# A nanobody against the aromatic face of a CopZ zinc binding domain

A phenylalanine lies on a strand of the target, a CopZ zinc binding domain-containing protein from Bacillales, with two tyrosines nearby. The starting nanobody covered these rings using its three binding loops (CDRs) and part of its framework. All structures here were computed, and every effect on binding was predicted from those models rather than measured.

Target sequence: MKIITLKSMLKPSVLDSLNPSLTHYFYSTKDCDVVYFDTEKKLYLKSEVKVSVHQKDDSSTVPVCYCFSWTKEKIKKYEEQELSPKPLEHIRVNVKADRCGCEVNNPQGSCCMGYVTKYIKSF

Starting nanobody: QVQLQESGGGLVQAGGSLRLTCALSERTSSIDIVGWFRQPPGKEREFVASLFWRGGSTHYTDSVKGRFTISRDNAENTLYLQMNSLKTEDTAVYYCAAFRIVKTSRPELQDYWGQGTQVTVSS

The two are predicted to dock like this:
């Protein structure tokens, strides 16, 4: 994953331990507090990340699309009540308009469209 | 206690191809990430490519994208690196590595490394 994501997501209190020359990985496993690790055994826990990480926190109020502030709760409400804008259309329009900053807003550093699509299909 | 052994290195002309093989010991179900690293002459070991054991997603360093392909064979517990369009800059000792997050109240990263295989690309 890109180093700019770690620089953006980690709390200032741990930035002085970041080695930007190493490879870093996002660890999505739910039952583990580890969010990032590097190839020289440095670990970063969810308590060291600026935002709640939705892969680690099942709360419906944690964003699953960080750039455009979609939570599980909001997505469910908009889909069930047929509210506008539709969650996937809102995200798609803004991504097409080049407004997404996933590398600096999403702890995973990648597009949320895949996850949101999957979540909606699970209804 | 994972053991890794690389093979397939050798001397090749620029523009040529090699396929590296990494045999992992049995019982690798707890491994999180596997990958290839290389150490060019007189330089520190650097990341080449990785593969998430679950899900199979891959990552590459920029200098090898489109030329190298990481893959695995589940039946044989084997990791591959197909290296095409080789350049003299690809000359290095290539290492296979595996990484495991120990999921306890004090998480830690366990890493396992092979002995390395020499790849030499002549002009």

Numbering runs sequentially along each chain, without an antibody scheme. Initially, the binder's Ile33, Ser50 and Phe52 met target Tyr25, its Asp32 hydrogen-bonded to target Tyr27, and its Ile101 and Leu109 rested against target Phe37.

## The loops over the aromatic patch

Step 1 combined F52Y, I101S and L109H, and predicted binding was greatly reduced. No reliable pose emerged. Both CDR3 edits put polar groups where hydrocarbon had covered target Phe37, a plausible cost, though F52Y may have contributed.

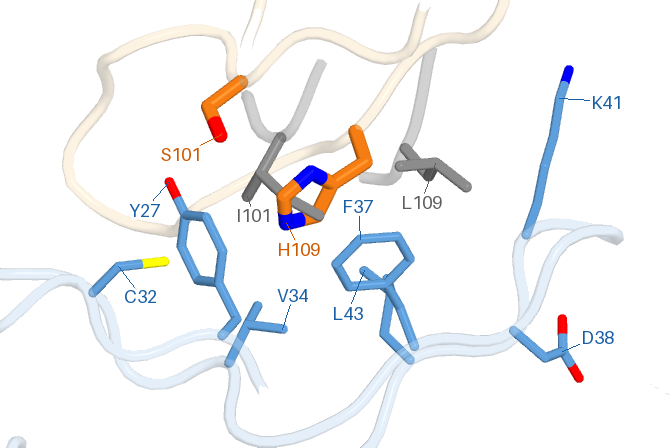
L109H and I101S overlaid on the earlier pose, with old side chains gray, new ones orange, and target residues including Val34 and Phe37 blue. Only one of the repeated predictions is pictured each time, with dashes for its possible hydrogen bonds; the description keeps to bonds found in a majority of the models.

Step 2 brought F52W, K103R and D111S, which were predicted to improve binding and became the running best. Binder Phe52 had reached only target Tyr25, whereas the larger tryptophan also met Phe26, Tyr27 and Phe37. The new arginine hydrogen-bonded to target Tyr27, and the serine gave up a salt bridge to target Lys41. Broader aromatic contact is an attractive explanation, but no edit was isolated.

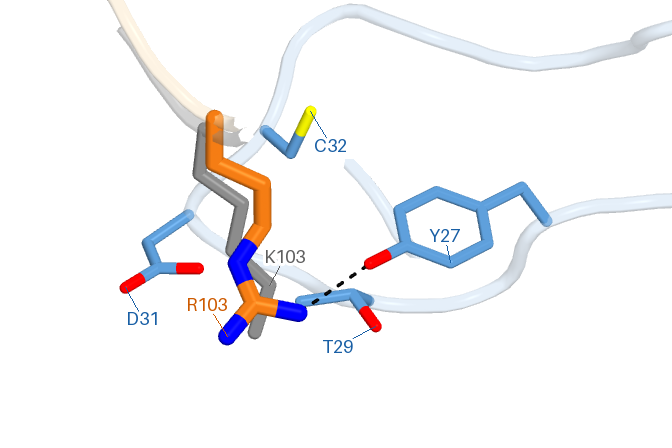
K103R beside target Tyr27, Thr29 and Cys32.

With I33V, G55E and I101V in step 3, the modelled interface improved, and all three were carried forward. Both valines kept the isoleucines' target partners, while binder Glu55 made no lasting contact. The binder's own Phe37 gained contact with target Thr23, so shorter side chains may have let the surfaces settle closer.

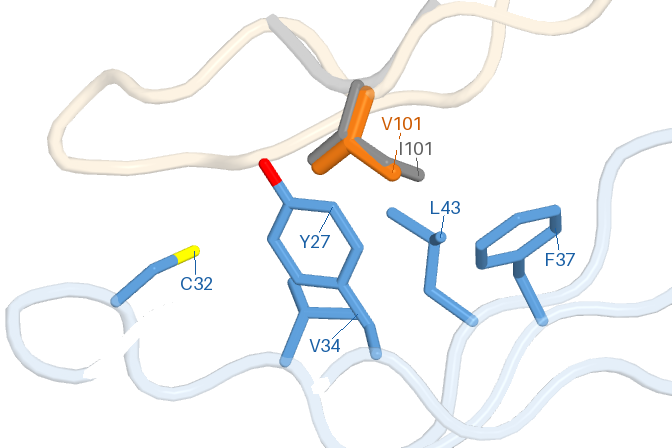
I101V among target Tyr27, Val34 and Phe37.

Step 4, with W52F, E108T and S111D, was predicted to bind worse and was dropped. Binder residue 52 retreated to target Tyr25 alone, and residue 108 still only grazed target Leu43. Binder Ser111 had by now been hydrogen-bonding to the backbone of target Glu40; aspartate traded that for the old salt bridge, which apparently could not offset the losses.

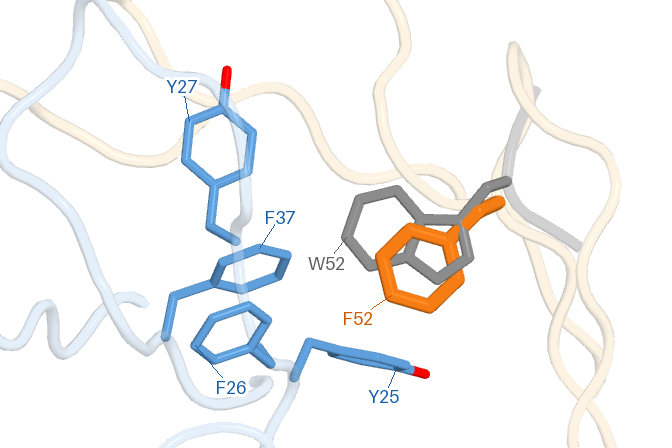
W52F against target Tyr25, Phe26, Tyr27 and Phe37.

## CDR3 and CDR1

In step 5, F99Y, L109F and S111T were predicted to impair binding severely. The variant could not be placed reliably. Each edit enlarged a side chain already meeting the target around Phe37, Thr39 or Glu40, so crowding is possible.

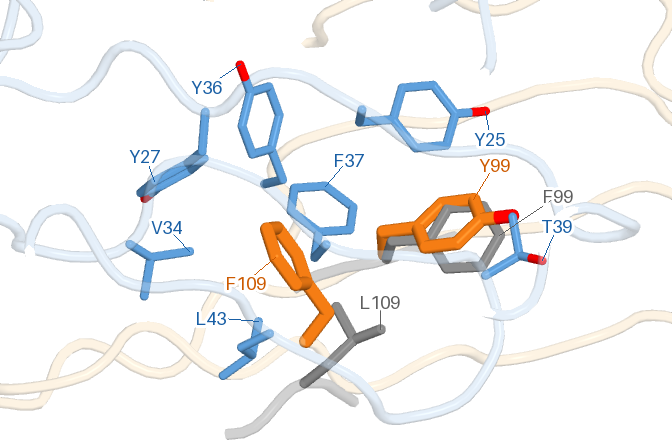
L109F and F99Y overlaid on the earlier pose near target Phe37, Thr39 and Leu43.

Step 6 made the single edit S29L and left predicted binding essentially unchanged. Neither side chain at this CDR1 position held a contact with the target, so the added hydrocarbon presumably had nothing to cover. The running best kept serine.

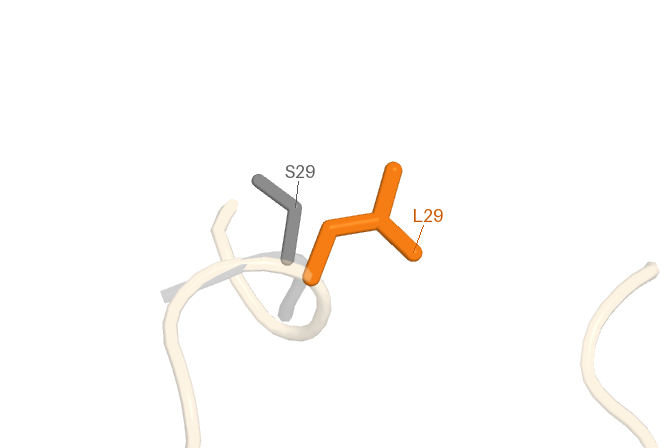
S29L, with no target residue near enough to show.

After V33Y, V101Y and L109Y in step 7, the modelled interface deteriorated sharply, leaving no dependable pose. The replaced side chains had all converged on target Phe37, where there may be too little room for several bulky rings.

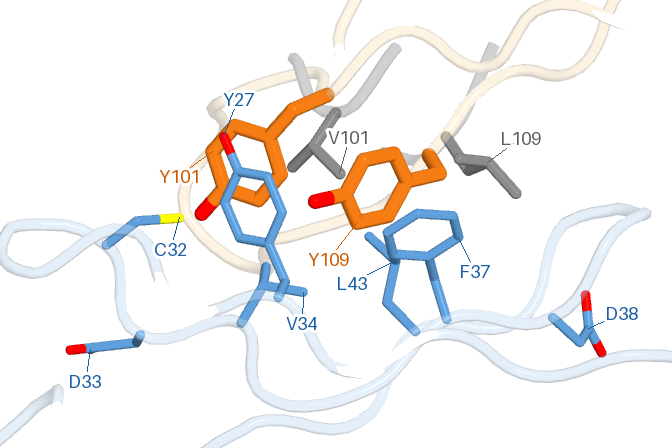
L109Y and V101Y overlaid on the earlier pose around target Tyr27, Val34 and Phe37.

## CDR2 and the edges of CDR3

Step 8 introduced S50W, R103I and S111F, and the variant was predicted to bind far worse. It adopted a different pose: binder residue 50 moved from target Tyr25 to Leu43 and Leu45, while binder residue 103 moved to target Phe37 and Thr39. The new phenylalanine took over the arginine's former patch at target Tyr27, Thr29 and Cys32. These new contacts seem to have been a poor substitute for the original fit.

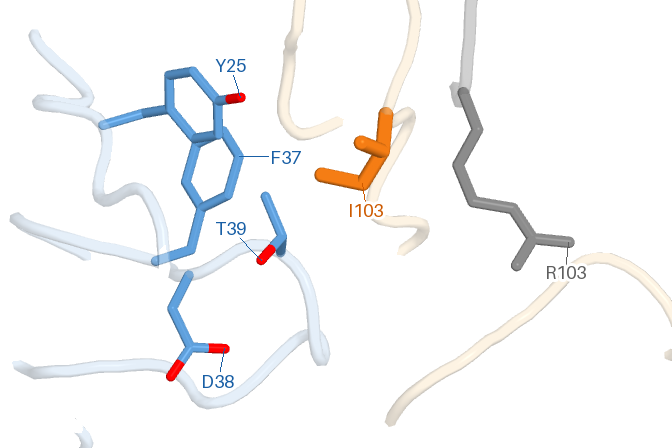
R103I near target Phe37 and Thr39, with the old binder overlaid on the new pose.

S50G, P107D and S111G followed in step 9, and predicted binding fell steeply. No pose was trustworthy. Glycines can loosen a backbone, and the aspartate put charge where proline had touched the target's nonpolar Val34; either could have mattered.

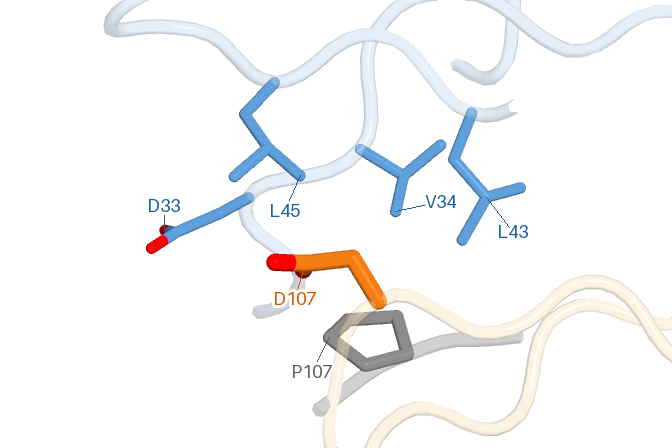
P107D near target Asp33, Val34 and Leu43.

Step 10 tried F99Y, R103F and E108W, which were predicted to impair binding greatly. A rigid ring replaced the flexible arginine lying along target Tyr27, Thr29 and Cys32, and bulk was added near target Leu43. Without a reliable pose, the cause remained unresolved.

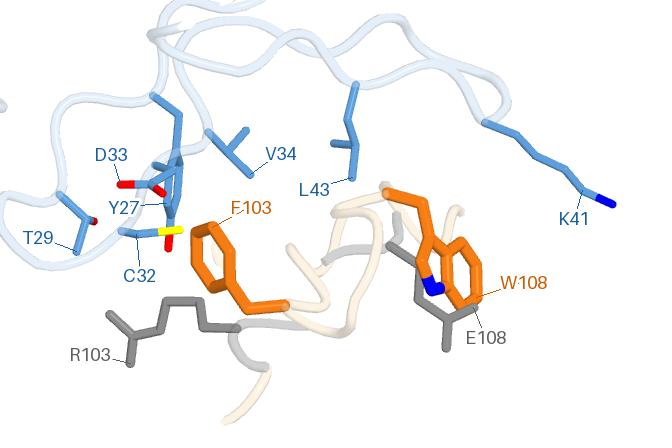
R103F and E108W overlaid on the earlier pose by target Tyr27, Cys32 and Leu43.

In step 11, W52G alone made the modelled interface deteriorate drastically. Glycine lost all the tryptophan's aromatic contacts, and binder Asp32 also lost its hydrogen bond to target Tyr27. Contacts from binder Phe37 to target Thr23 and from binder Phe99 to target Tyr25 vanished too, suggesting that the tryptophan steadied the wider interface.

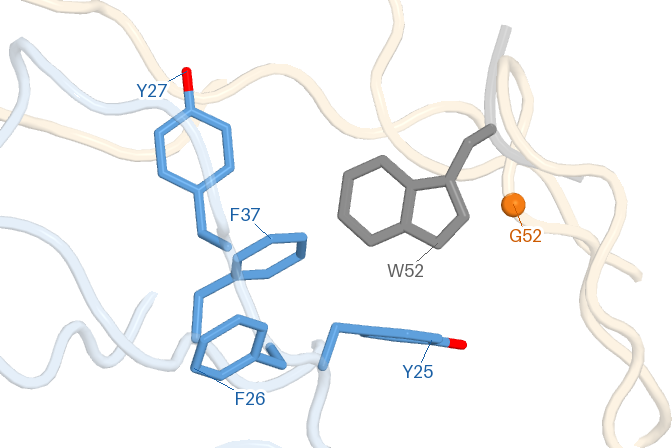
W52G facing target Tyr25, Phe26, Tyr27 and Phe37.

Step 12 combined S50Y, W52M and R103Q and was predicted to bind much worse, with no credible placement. Methionine is hydrophobic but lacks tryptophan's broad, flat face, and tyrosine may not have fitted where serine met target Tyr25.

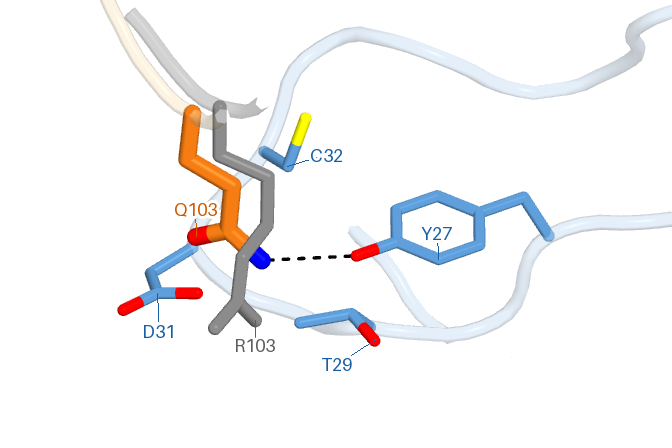
R103Q beside target Tyr27, Thr29 and Cys32.

## Around target Thr39 and Glu40

With F99Q, E108Q and S111K in step 13, predicted binding was sharply reduced, and the pose was uncertain. The edits removed a ring from beside target Tyr25, Phe37 and Thr39, neutralized a peripheral charge, and put a long cation where serine had bonded to the target backbone.

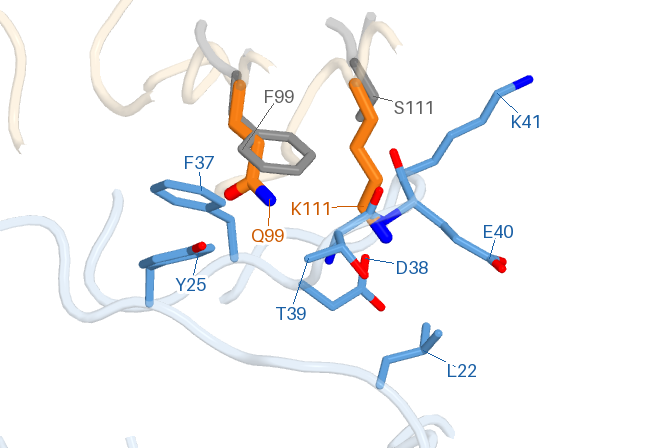
F99Q and S111K overlaid on the earlier pose near target Phe37, Thr39 and Glu40.

Step 14 tested F99Q by itself; it was predicted to improve binding and joined the running best. Glutamine kept contact with target Phe37 and Thr39 but released Tyr25, and binder Leu109 left target Leu43. Meanwhile, binder Trp113 gained a hydrogen bond to the backbone of target Thr39, and binder Ser111 settled against target Glu40. A slimmer, flexible side chain may have let this edge close. The loss in step 13 therefore probably involved E108Q, S111K or both.

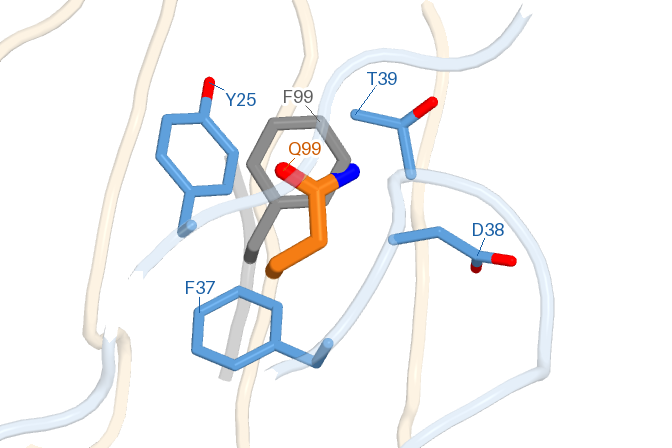
F99Q among target Tyr25, Phe37 and Thr39.

## Across target Tyr27 and Phe37

Step 15 made D32F, V33I and S50A, and the modelled interface deteriorated badly, with no convincing pose. Phenylalanine's side chain cannot reproduce the aspartate's hydrogen bond to target Tyr27. That makes it a suspect, although the other edits both altered residues touching target Tyr25.

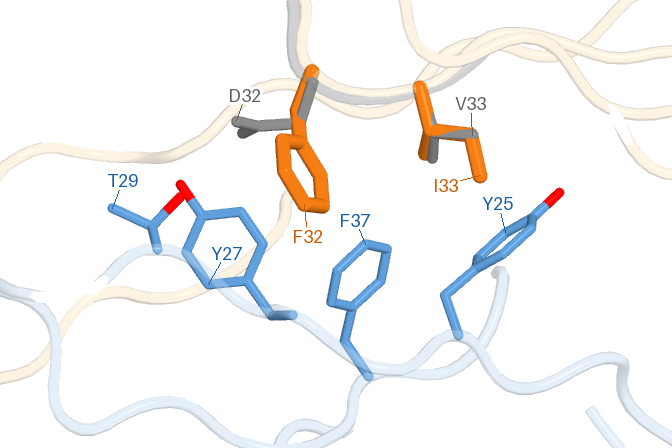
D32F and V33I overlaid on the earlier pose beside target Tyr25, Tyr27 and Phe37.

V101A, E108S and S111R, in step 16, were predicted to impair binding heavily. The binder's position was unresolved. Alanine offers less surface to target Tyr27, Val34 and Phe37, while arginine may be too long for serine's place against the target backbone.

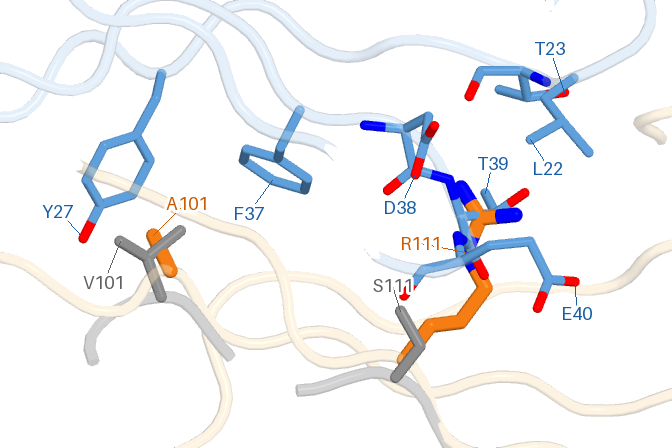
S111R and V101A overlaid on the earlier pose near target Tyr27, Phe37 and Glu40.

Step 17 carried W52S, L109P and S111Y and was predicted to bind far worse. No pose could be trusted. Losing the tryptophan echoed step 11, though proline also removed the leucine's reach toward target Phe37 and Lys41, and tyrosine added bulk by target Glu40.

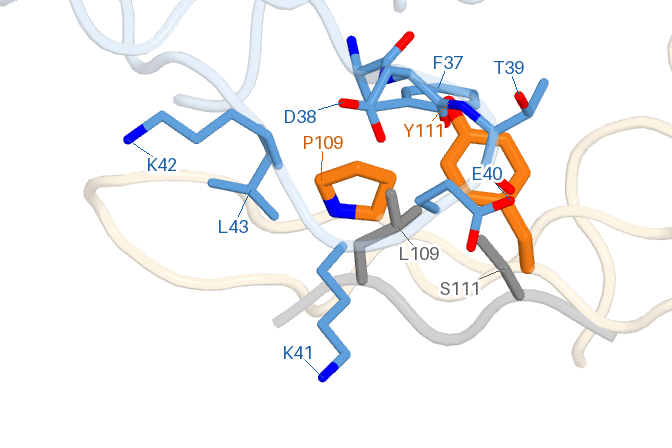
S111Y and L109P overlaid on the earlier pose along target Phe37, Glu40 and Lys41.

In step 18, Q99Y, R103V and L109H greatly reduced predicted binding and gave no reliable pose. Binder position 99 regained a ring, position 103 lost length, and a polar histidine replaced the leucine over target Phe37. Their separate effects could not be distinguished.

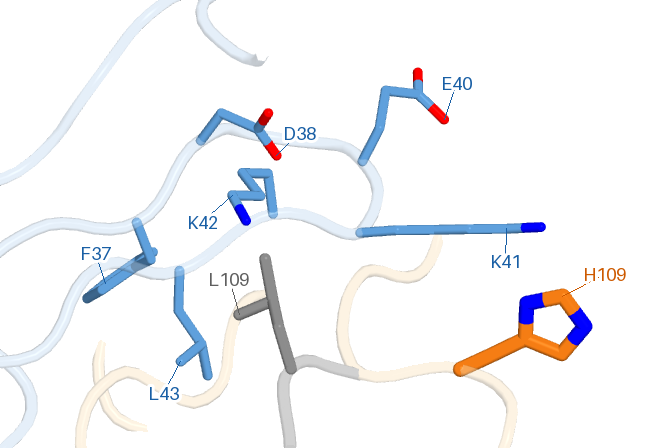
L109H overlaid on the earlier pose near target Phe37, Lys41 and Leu43.

## The whole interface

The best design came from step 14 and was predicted to bind far better than the start, with a confidently modelled interface. It carried I33V, F52W, G55E, F99Q, I101V, K103R and D111S.

Final nanobody: QVQLQESGGGLVQAGGSLRLTCALSERTSSIDVVGWFRQPPGKEREFVASLWWREGSTHYTDSVKGRFTISRDNAENTLYLQMNSLKTEDTAVYYCAAQRVVRTSRPELQSYWGQGTQVTVSS

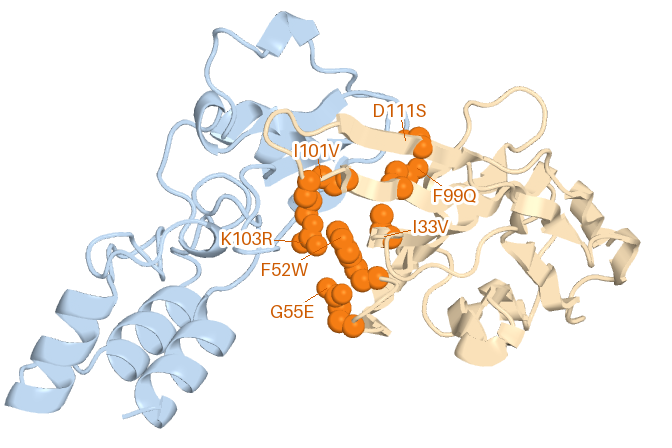
The final complex, with the target pale blue, the binder pale orange, and side chains that differ from the start as orange spheres.

The predictions favor a broad aromatic side chain, tryptophan, at binder position 52, spanning target Tyr25, Phe26, Tyr27 and Phe37. They also favor glutamine over phenylalanine at binder position 99. Single edits support both preferences.

The remaining preferences rest on combined edits and are less certain. Modest aliphatic side chains at binder positions 33, 101 and 109 suited target Phe37. Binder Asp32 supplied a hydrogen bond to target Tyr27, and the binder's long Arg103 lay across target Tyr27, Thr29 and Cys32. At the other edge, the binder's small Ser111 and framework Trp113 hydrogen-bonded to the target backbone around Thr39 and Glu40.

The predictions argue against shrinking binder Trp52, and against combinations that put rings at binder positions 33, 50, 101 or 109, or bulky side chains at 111.